The target is the pre-rRNA-processing protein TSR2 homolog from Pentapetalae.

Target sequence: MESIVKNGHNKVSTTLKKPEVAVSHLREGIALLLSRWNGLQMAVQNEWGGHDSLQKSHQLVLDIFSWFSQSKGTLYAEDLENLLHESLLLSFNTEIEDGSIEEVAEQLMIMHEEYLNRNHYSKGSA

Starting antibody Fv, numbered sequentially along each chain: VH: QVQLQESGPGLVKPSETLSLTCTVSGFLPYNAEFHWVRQAPGKGLEWLGVILLRGVRAVNTPFTSRLTISVDTSKNQFSLKLSSVTAADTAVYYCARAELNSQAHWGQGTLVTVSS VL: EIVLTQSPDFQSVTPKEKVTITCRASQSVRKSLHWYQQKPDQSPKLLIKHASTLQSGIPSRFSGSGSGTDFTLTINSLEAEDAATYYCQQDFLLAFTFGQGTKLEIK

Here is the predicted structure of the unmutated complex.
């Protein structure tokens, strides 16, 4: 069975425990995915959230990280979509209607699932 | 026009560290991604990792214990270090730039041979 | 991991024929699938971005289609210069993944 091994500082094994993608941290993976989000990067580049739009984009990375890290129970993509929508609207004065909020939320959820599997590759709990 | 040039030694001894530098010219948008990709002789393309100008990076899973990617923004240089090399690491190494909705740019590649 | 499987691995083709290369992803990559051409001893060259967007300077005989898991690169009337290896590549997730390649040769 293939498993996704977490975080790159673990002792390397030749088995299925090696992660398929190692990011140095979940937060850095979030930053990379957001850097590919055209709607967000346009808002940042054009300062649609004001002078501190770049700092707000860095804060959005931390907000998503906190949402993943502090959430209890099952994480739902719809809740992440709402977080992204509200952040773009309230912090960046930007409405995204091209379907990319759903796409980015899906990418983030899959990356987080892979991160959890890597950090739980031994599956010590059920 | 963006141009990328790989440089480094063409021969590395087994168990040593392979070190490469990619020098990038031209305008660099703050969100540009810089990738390392390799290709063993007669084989397909293998993605190694990515770094942004601000230092955010990710490394492909098989390489997490051996590969370090770094950036020196003052020199527009991106570096790769691969430790504990074996003959299996013999390949042409490419650096490439990708960014939103623009054409990807690749260096010419540099052959690194791992041999005693 | 997203695995990209190309078909065929190899094809010997007559000039002016229509050539179709397929790429199947192990899970949806939506439109985040790209096509590269690589000639011997050269760097890969981007042909098609986001499944269907032809890049500047690429001949119009090249086209791409698909979304989700099934993608197609088409060369409508093959030219001798099109002999190369073709790769699909996805960037839907952090890790880029390349297909294994499809080598086209001219008869």
């Amino acid at each position: 069975m293939e498993s996704i091994v977490k975080n790159g500082h673990n002792k390397v094994s030749t088995t299925l425990k090696k992660p398929e993608v190692a990011v140095s941290h979940l937060r850095e993976g979030i930053a990379l995915l957001l850097s590919r989000w055209n709607g967000l990067q346009m808002a940042v580049q054009n300062e649609w959230g004001g002078h501190d739009s770049l700092q707000k984009s860095h804060q959005l990375v931390l907000d998503i990280f906190s949402w993943f890290s502090q959430s209890k129970g099952t994480l739902y993509a719809e809740d992440l979509e709402n977080l992204l929508h509200e952040s773009l609207l309230l912090s960046f004065n930007t409405e995204i209607e091209d379907g990319s909020i759903e796409e980015v939320a899906e990418q983030l959820m899959i990356m987080h699932e892979e991160y959890l599997n890597r950090n739980h590759y031994s599956k010590g709990s059920a | 026009q963006v141009q990328l040039q790989e440089s480094g030694p063409g021969l590395v001894k087994p168990s040593e560290t392979l070190s490469l530098t990619c020098t990038v010219s031209g305008f660099l948008p703050y969100n540009a991604e810089f990738h390392w990709v390799r290709q063993a002789p007669g084989k397909g393309l293998e993605w190694l990792g990515v770094i942004l100008l601000r230092g955010v990076r990710a490394v492909n899973t098989p390489f997490t214990s051996r590969l370090t990617i770094s950036v020196d923004t003052s020199k527009n240089q991106f570096s790769l270090k691969l430790s504990s090399v074996t003959a299996a690491d013999t390949a042409v190494y490419y650096c490439a730039r990708a960014e939103l909705n623009s054409q990807a740019h690749w260096g010419q590649g540099t052959l690194v041979t791992v041999s005693s | 991991e997203i695995v990209l499987t190309q078909s065929p691995d190899f094809q010997s083709v007559t000039p002016k024929e229509k050539v179709t290369i397929t790429c199947r992803a192990s899970q949806s990559v939506r439109k985040s699938l790209h096509w590269y051409q690589q000639k011997p001893d050269q760097s890969p060259k981007l042909l098609i971005k986001h499944a269907s967007t032809l890049q500047s300077g690429i001949p119009s005989r090249f086209s791409g289609s698909g979304s989700g898991t099934d993608f197609t690169l088409t060369i409508n009337s093959l030219e001798a210069e099109d002999a190369a290896t073709y790769y699909c590549q996805q960037d839907f997730l952090l890790a880029f993944t390349f297909g294994q390649g499809t080598k086209l040769e001219i008869k």

All structures and effects on binding are computed rather than measured, and may be mistaken.

## VH H35E and VL F92N

The mutant combining VH H35E with VL F92N is a poorer predicted binder than the starting design, which remains the parent. In the parent, VH H35 grazes target R36, while VL F92 in CDR-L3 lies against target E106 and Q107 and makes a backbone hydrogen bond to the latter. The mutant cannot be placed reliably, so its contacts are unknown and neither mutation can be singled out.

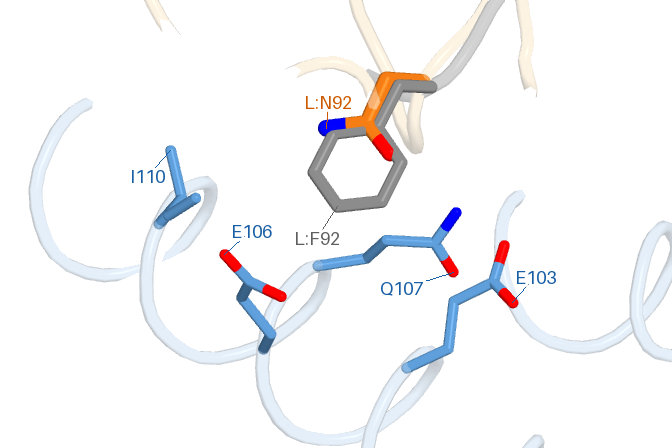
VL F92N overlaid on the parent's pose near target E106 and Q107, with the old side chain gray, the new one orange and target residues blue. Dashes in these pictures mark polar contacts in a single prediction; only those that persist from model to model count as bonds in the text.

## VL F92Q and F96R

With VL F92Q and F96R, predicted binding is greatly reduced, and the parent is kept. The mutations remove the aromatic ring resting on target E106 and Q107 and another that skims target R36. An arginine beside target R36 could cause charge repulsion, but no dependable pose is available to support this.

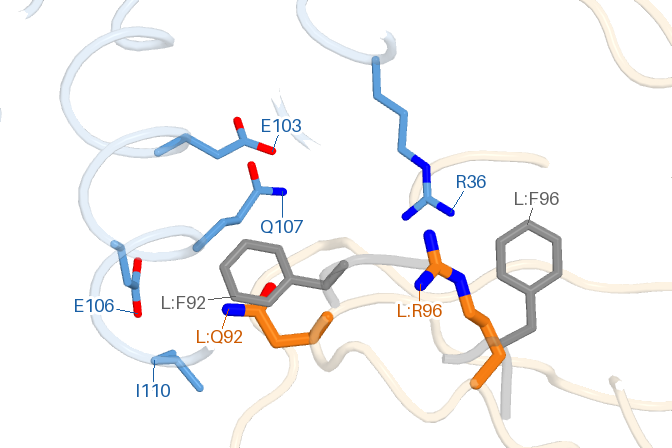
VL F92Q and F96R overlaid on the parent's pose, with target R36, E106 and Q107.

## VH R57S

VH R57S outperforms the parent in silico and is carried forward. The CDR-H2 arginine makes only glancing contact with target V23, E28 and L32, and serine just reaches E28. The long, flexible side chain may cost more to accommodate than it contributes, although the contacts show no clear gain.

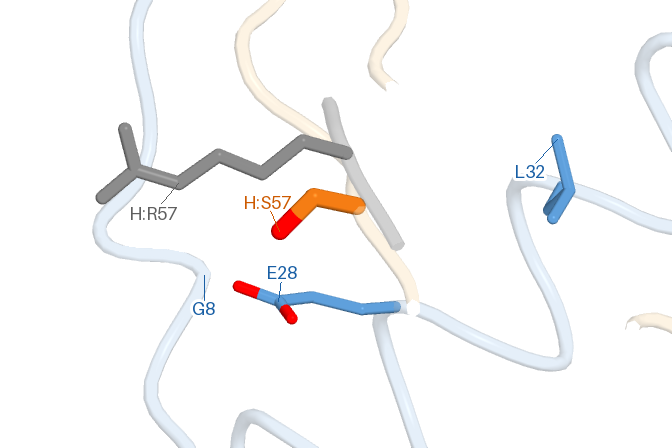
VH R57S beside target E28 and L32.

## VH R54E and V56A

Adding VH R54E and V56A gives a better predicted binder, which becomes the parent. VH R54 brushes target H58, whereas the glutamate has no persistent partner. At VH 56, alanine keeps valine's packing on target E28 but gives up L32. Elsewhere, VH E33 gains a hydrogen bond to target S35, VH L52 packs against that serine, and VH A58 meets target V21. CDR-H2 may therefore settle more closely, though the separate effects of the mutations are unresolved.

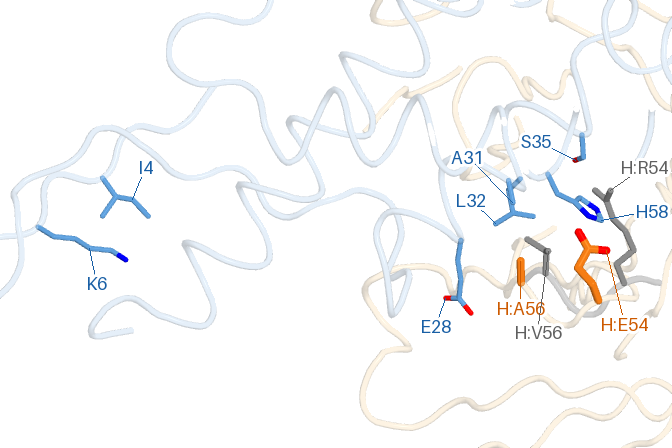
VH R54E and V56A with target E28, L32, S35 and H58.

## VH S57M and VL L94T

Predicted binding is essentially unchanged by VH S57M with VL L94T, and neither is retained. Methionine, like serine, makes only marginal contact around target E28 and L32. At VL 94, threonine preserves the backbone hydrogen bond to target R36 and packing on L32 and L33, but exchanges V21 and M111 for G29. The pose shifts, removing VH contacts with target V21 and A22 and bringing VL L93 against target Q107. These changes may roughly cancel.

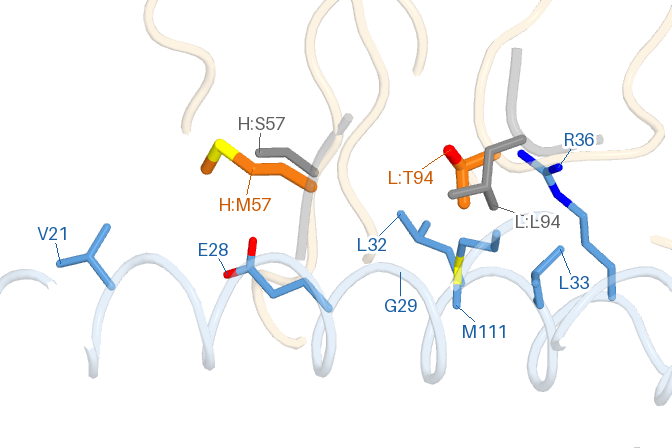
VH S57M and VL L94T with target E28, G29, L32, L33 and R36.

## VH N31D

VH N31D underperforms in silico and is discarded. Both asparagine and aspartate at this CDR-H1 position lightly touch target S35 and Q41, so the contacts do not explain the difference. One possibility is the cost of bringing a charge to the interface without a complementary partner.

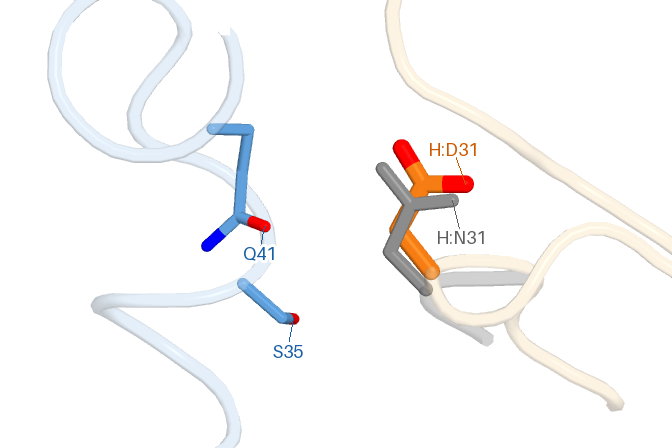
VH N31D near target S35 and Q41.

## VL L93K

The VL L93K mutant is a poorer predicted binder, so leucine stays. Lysine still rests on target I110 and adds a salt bridge to target E114, but the backbone hydrogen bond to target R36 disappears. VL E1 and I2 also lose their contacts with target E20. The new ion pair apparently fails to compensate for disturbing how CDR-L3 sits.

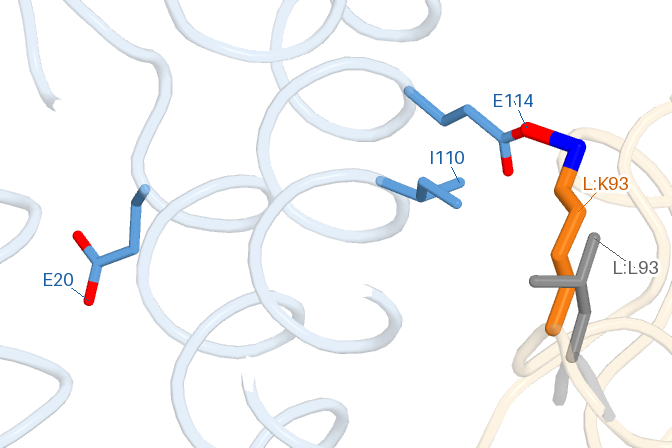
VL L93K with target E20, I110 and E114.

## VH Y30R

VH Y30R reduces predicted binding, leaving the parent in place. The CDR-H1 tyrosine hydrogen-bonds to target Q41 and covers target V44 and L54, whereas arginine scarcely reaches L54. Hydrogen bonds from VH E33 to target S35 and from VH N101 to target N38 are also lost. This patch seems to suit a ring that offers both nonpolar surface and a polar tip.

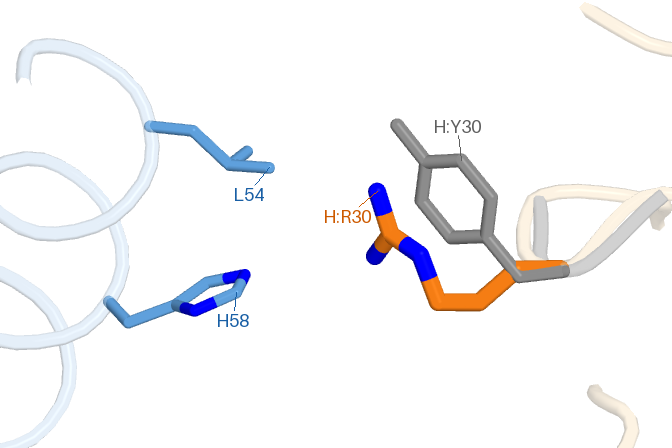
VH Y30R near target L54 and H58, with the parent overlaid on the mutant's pose.

## VH N101R

VH N101R leaves predicted binding about the same and is not adopted. This CDR-H3 position trades a hydrogen bond to target N38 for packing against target R36. VL L94 gains contact with target G29 but, along with VH A58, leaves target V21, and VH T61 loses its hydrogen bond to the backbone of target P19. The rearrangement appears to offer no net advantage.

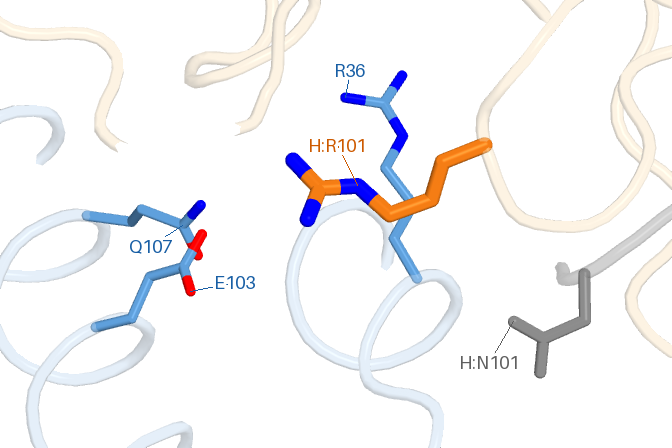
VH N101R near target R36, E103 and Q107, with the parent overlaid on the mutant's pose.

## VH Q103L

Predicted binding is improved by VH Q103L, which joins the parent. Neither residue at this CDR-H3 position contacts the target consistently, so the effect is probably indirect, perhaps through loop conformation. VH N101 switches its hydrogen bond from target N38 to the backbone of target R36, while VH Y30 gains packing on target Q45 and VH V59 on target A22. In exchange, VH E33 loses its bond to target S35, and VH L100 no longer packs against target Q41.

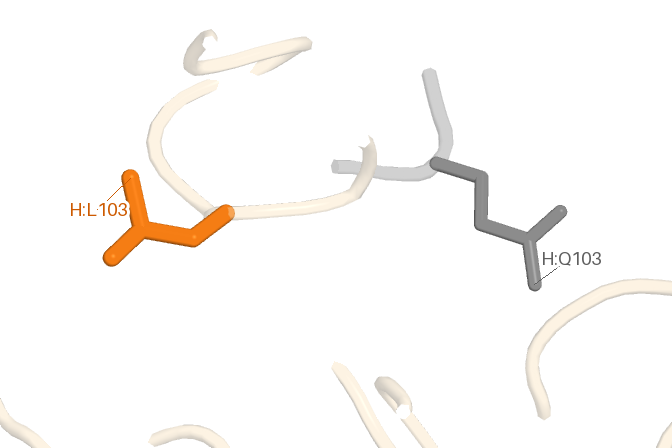
VH Q103L, with the parent overlaid on the mutant's pose and no target residue close enough to draw.

## VH V59Y and VL L94P

Together, VH V59Y and VL L94P outperform the parent in silico, and both are carried forward. VH V59 packs against target A22 and shares a backbone hydrogen bond with it, but tyrosine makes no lasting contact. Other contacts with target P19 and V21 also disappear.

Proline at VL 94 retains packing on target L32, L33 and M111 and the backbone hydrogen bond to R36, and adds G29. VL L93 now reaches target M111, and VL E1 forms a backbone hydrogen bond to target E114. Proline may stiffen CDR-L3 in a shape suited to these helices, but its contribution is not isolated.

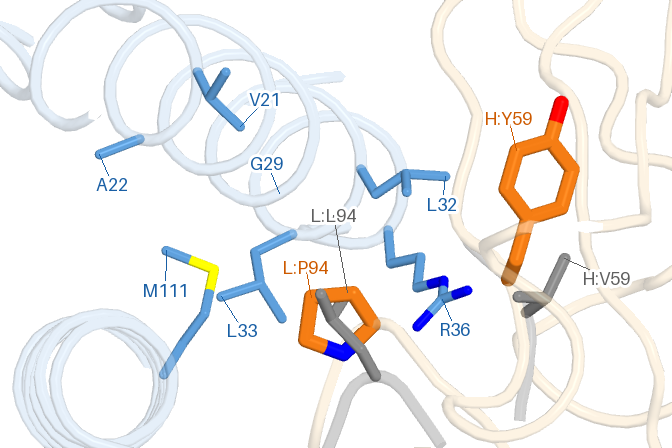
VH V59Y and VL L94P with target A22, G29, L32, L33, R36 and M111.

## VH N31Q and S57Y

VH N31Q with S57Y yields a much poorer predicted binder, and the parent stands. VH S57 now hydrogen-bonds to target E28 through both backbone and side chain, whereas tyrosine merely packs against it. At VH 31, glutamine grazes target S35 but no longer Q41. VH Y30 loses its bond to target Q41 and its packing on V44, and VH L52 stops packing against target S35. Either larger residue could be displacing the VH loops.

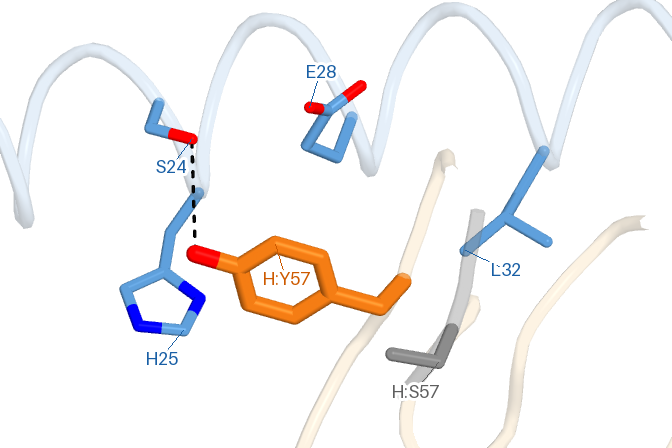
VH S57Y with target S24, H25, E28 and L32.

## VH H35Y and VL L93K

Combining VH H35Y with VL L93K sharply reduces predicted binding, and neither is kept. In the parent, VH H35 lies at the edge of target R36, while VL L93 makes a backbone hydrogen bond to that arginine and packs against target I110 and M111. The mutant's placement is too uncertain to assign contacts. VL L93K is unfavorable alone in an earlier parent, and tyrosine may add crowding near target R36.

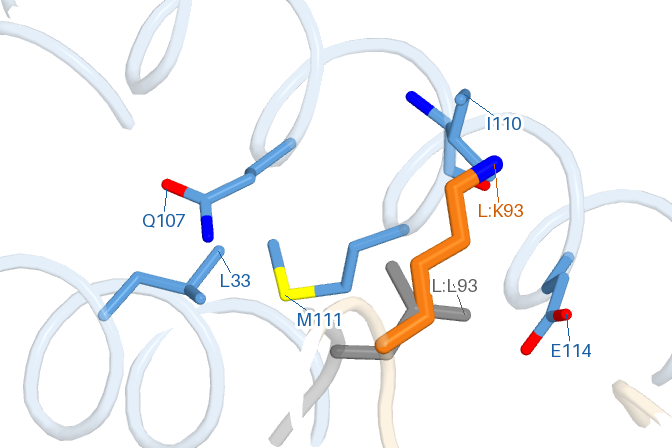
VL L93K overlaid on the parent's pose, with target I110, M111 and E114.

## VL L93F

VL L93F underperforms by a wide margin in silico and is rejected. No reliable pose shows what replaces leucine's contacts with target R36, I110 and M111. Because phenylalanine is also nonpolar, the result suggests that hydrophobicity is insufficient here. Leucine's branched shape may fit better than either a rigid ring or a long, charged chain.

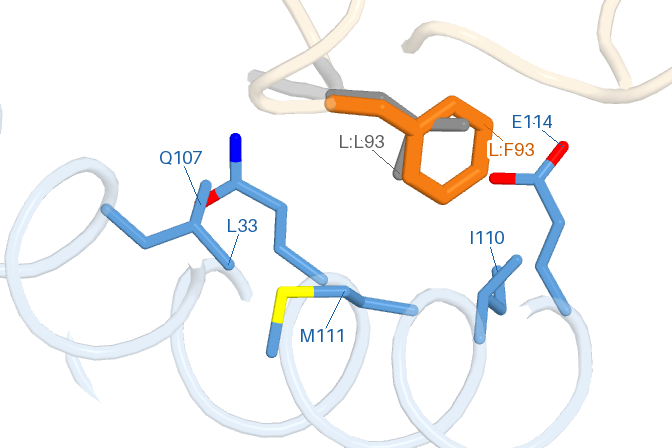
VL L93F with target L33, Q107, I110 and M111.

## The final design and the target's preferences

The best design carries VH R54E, V56A, R57S, V59Y and Q103L with VL L94P. It is a far better predicted binder than the start, and its interface is modelled with confidence.

Final sequence: VH: QVQLQESGPGLVKPSETLSLTCTVSGFLPYNAEFHWVRQAPGKGLEWLGVILLEGASAYNTPFTSRLTISVDTSKNQFSLKLSSVTAADTAVYYCARAELNSLAHWGQGTLVTVSS VL: EIVLTQSPDFQSVTPKEKVTITCRASQSVRKSLHWYQQKPDQSPKLLIKHASTLQSGIPSRFSGSGSGTDFTLTINSLEAEDAATYYCQQDFLPAFTFGQGTKLEIK

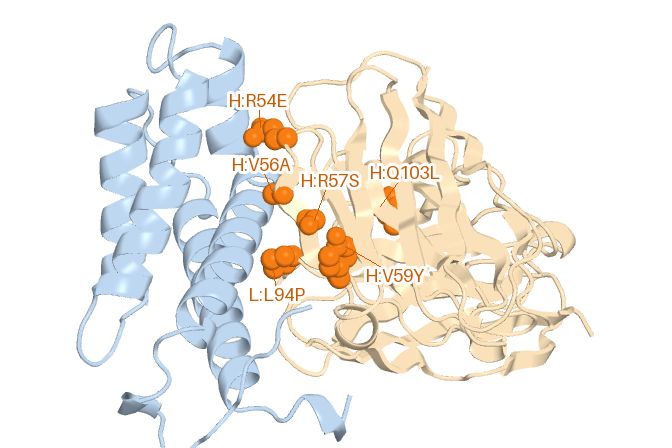
The final complex, with the target pale blue, the binder pale orange and side chains that differ from the start as orange spheres.

The predictions favor a binder that surrounds target R36 and covers the neighboring nonpolar helical surface. That arginine receives a salt bridge from VH E33, backbone hydrogen bonds from VL L93 and P94, packing from VL F96, and a bond to its own backbone from VH N101. Aliphatic residues at VH 50 and 52 and VL 93 and 94 cover target L32, L33, I110 and M111. On one flank, aromatic VL F92 lies on target E106 and Q107, and basic VL R30 pairs with E106. On the other, tyrosine at VH 30 spans target Q41, V44, Q45 and L54.

Near target E28, the favored combination has small residues at VH 56 and 57, with VH E54 hydrogen-bonding to target H58. Leucine is preferred to glutamine at VH 103 despite lacking steady contact. The predictions disfavor arginine at VH 30, aspartate at VH 31, and lysine or phenylalanine at VL 93. On the weaker evidence of paired mutations, they also argue against replacing VH H35, making the CDR-L3 phenylalanines polar, or enlarging VH 31 and 57 together.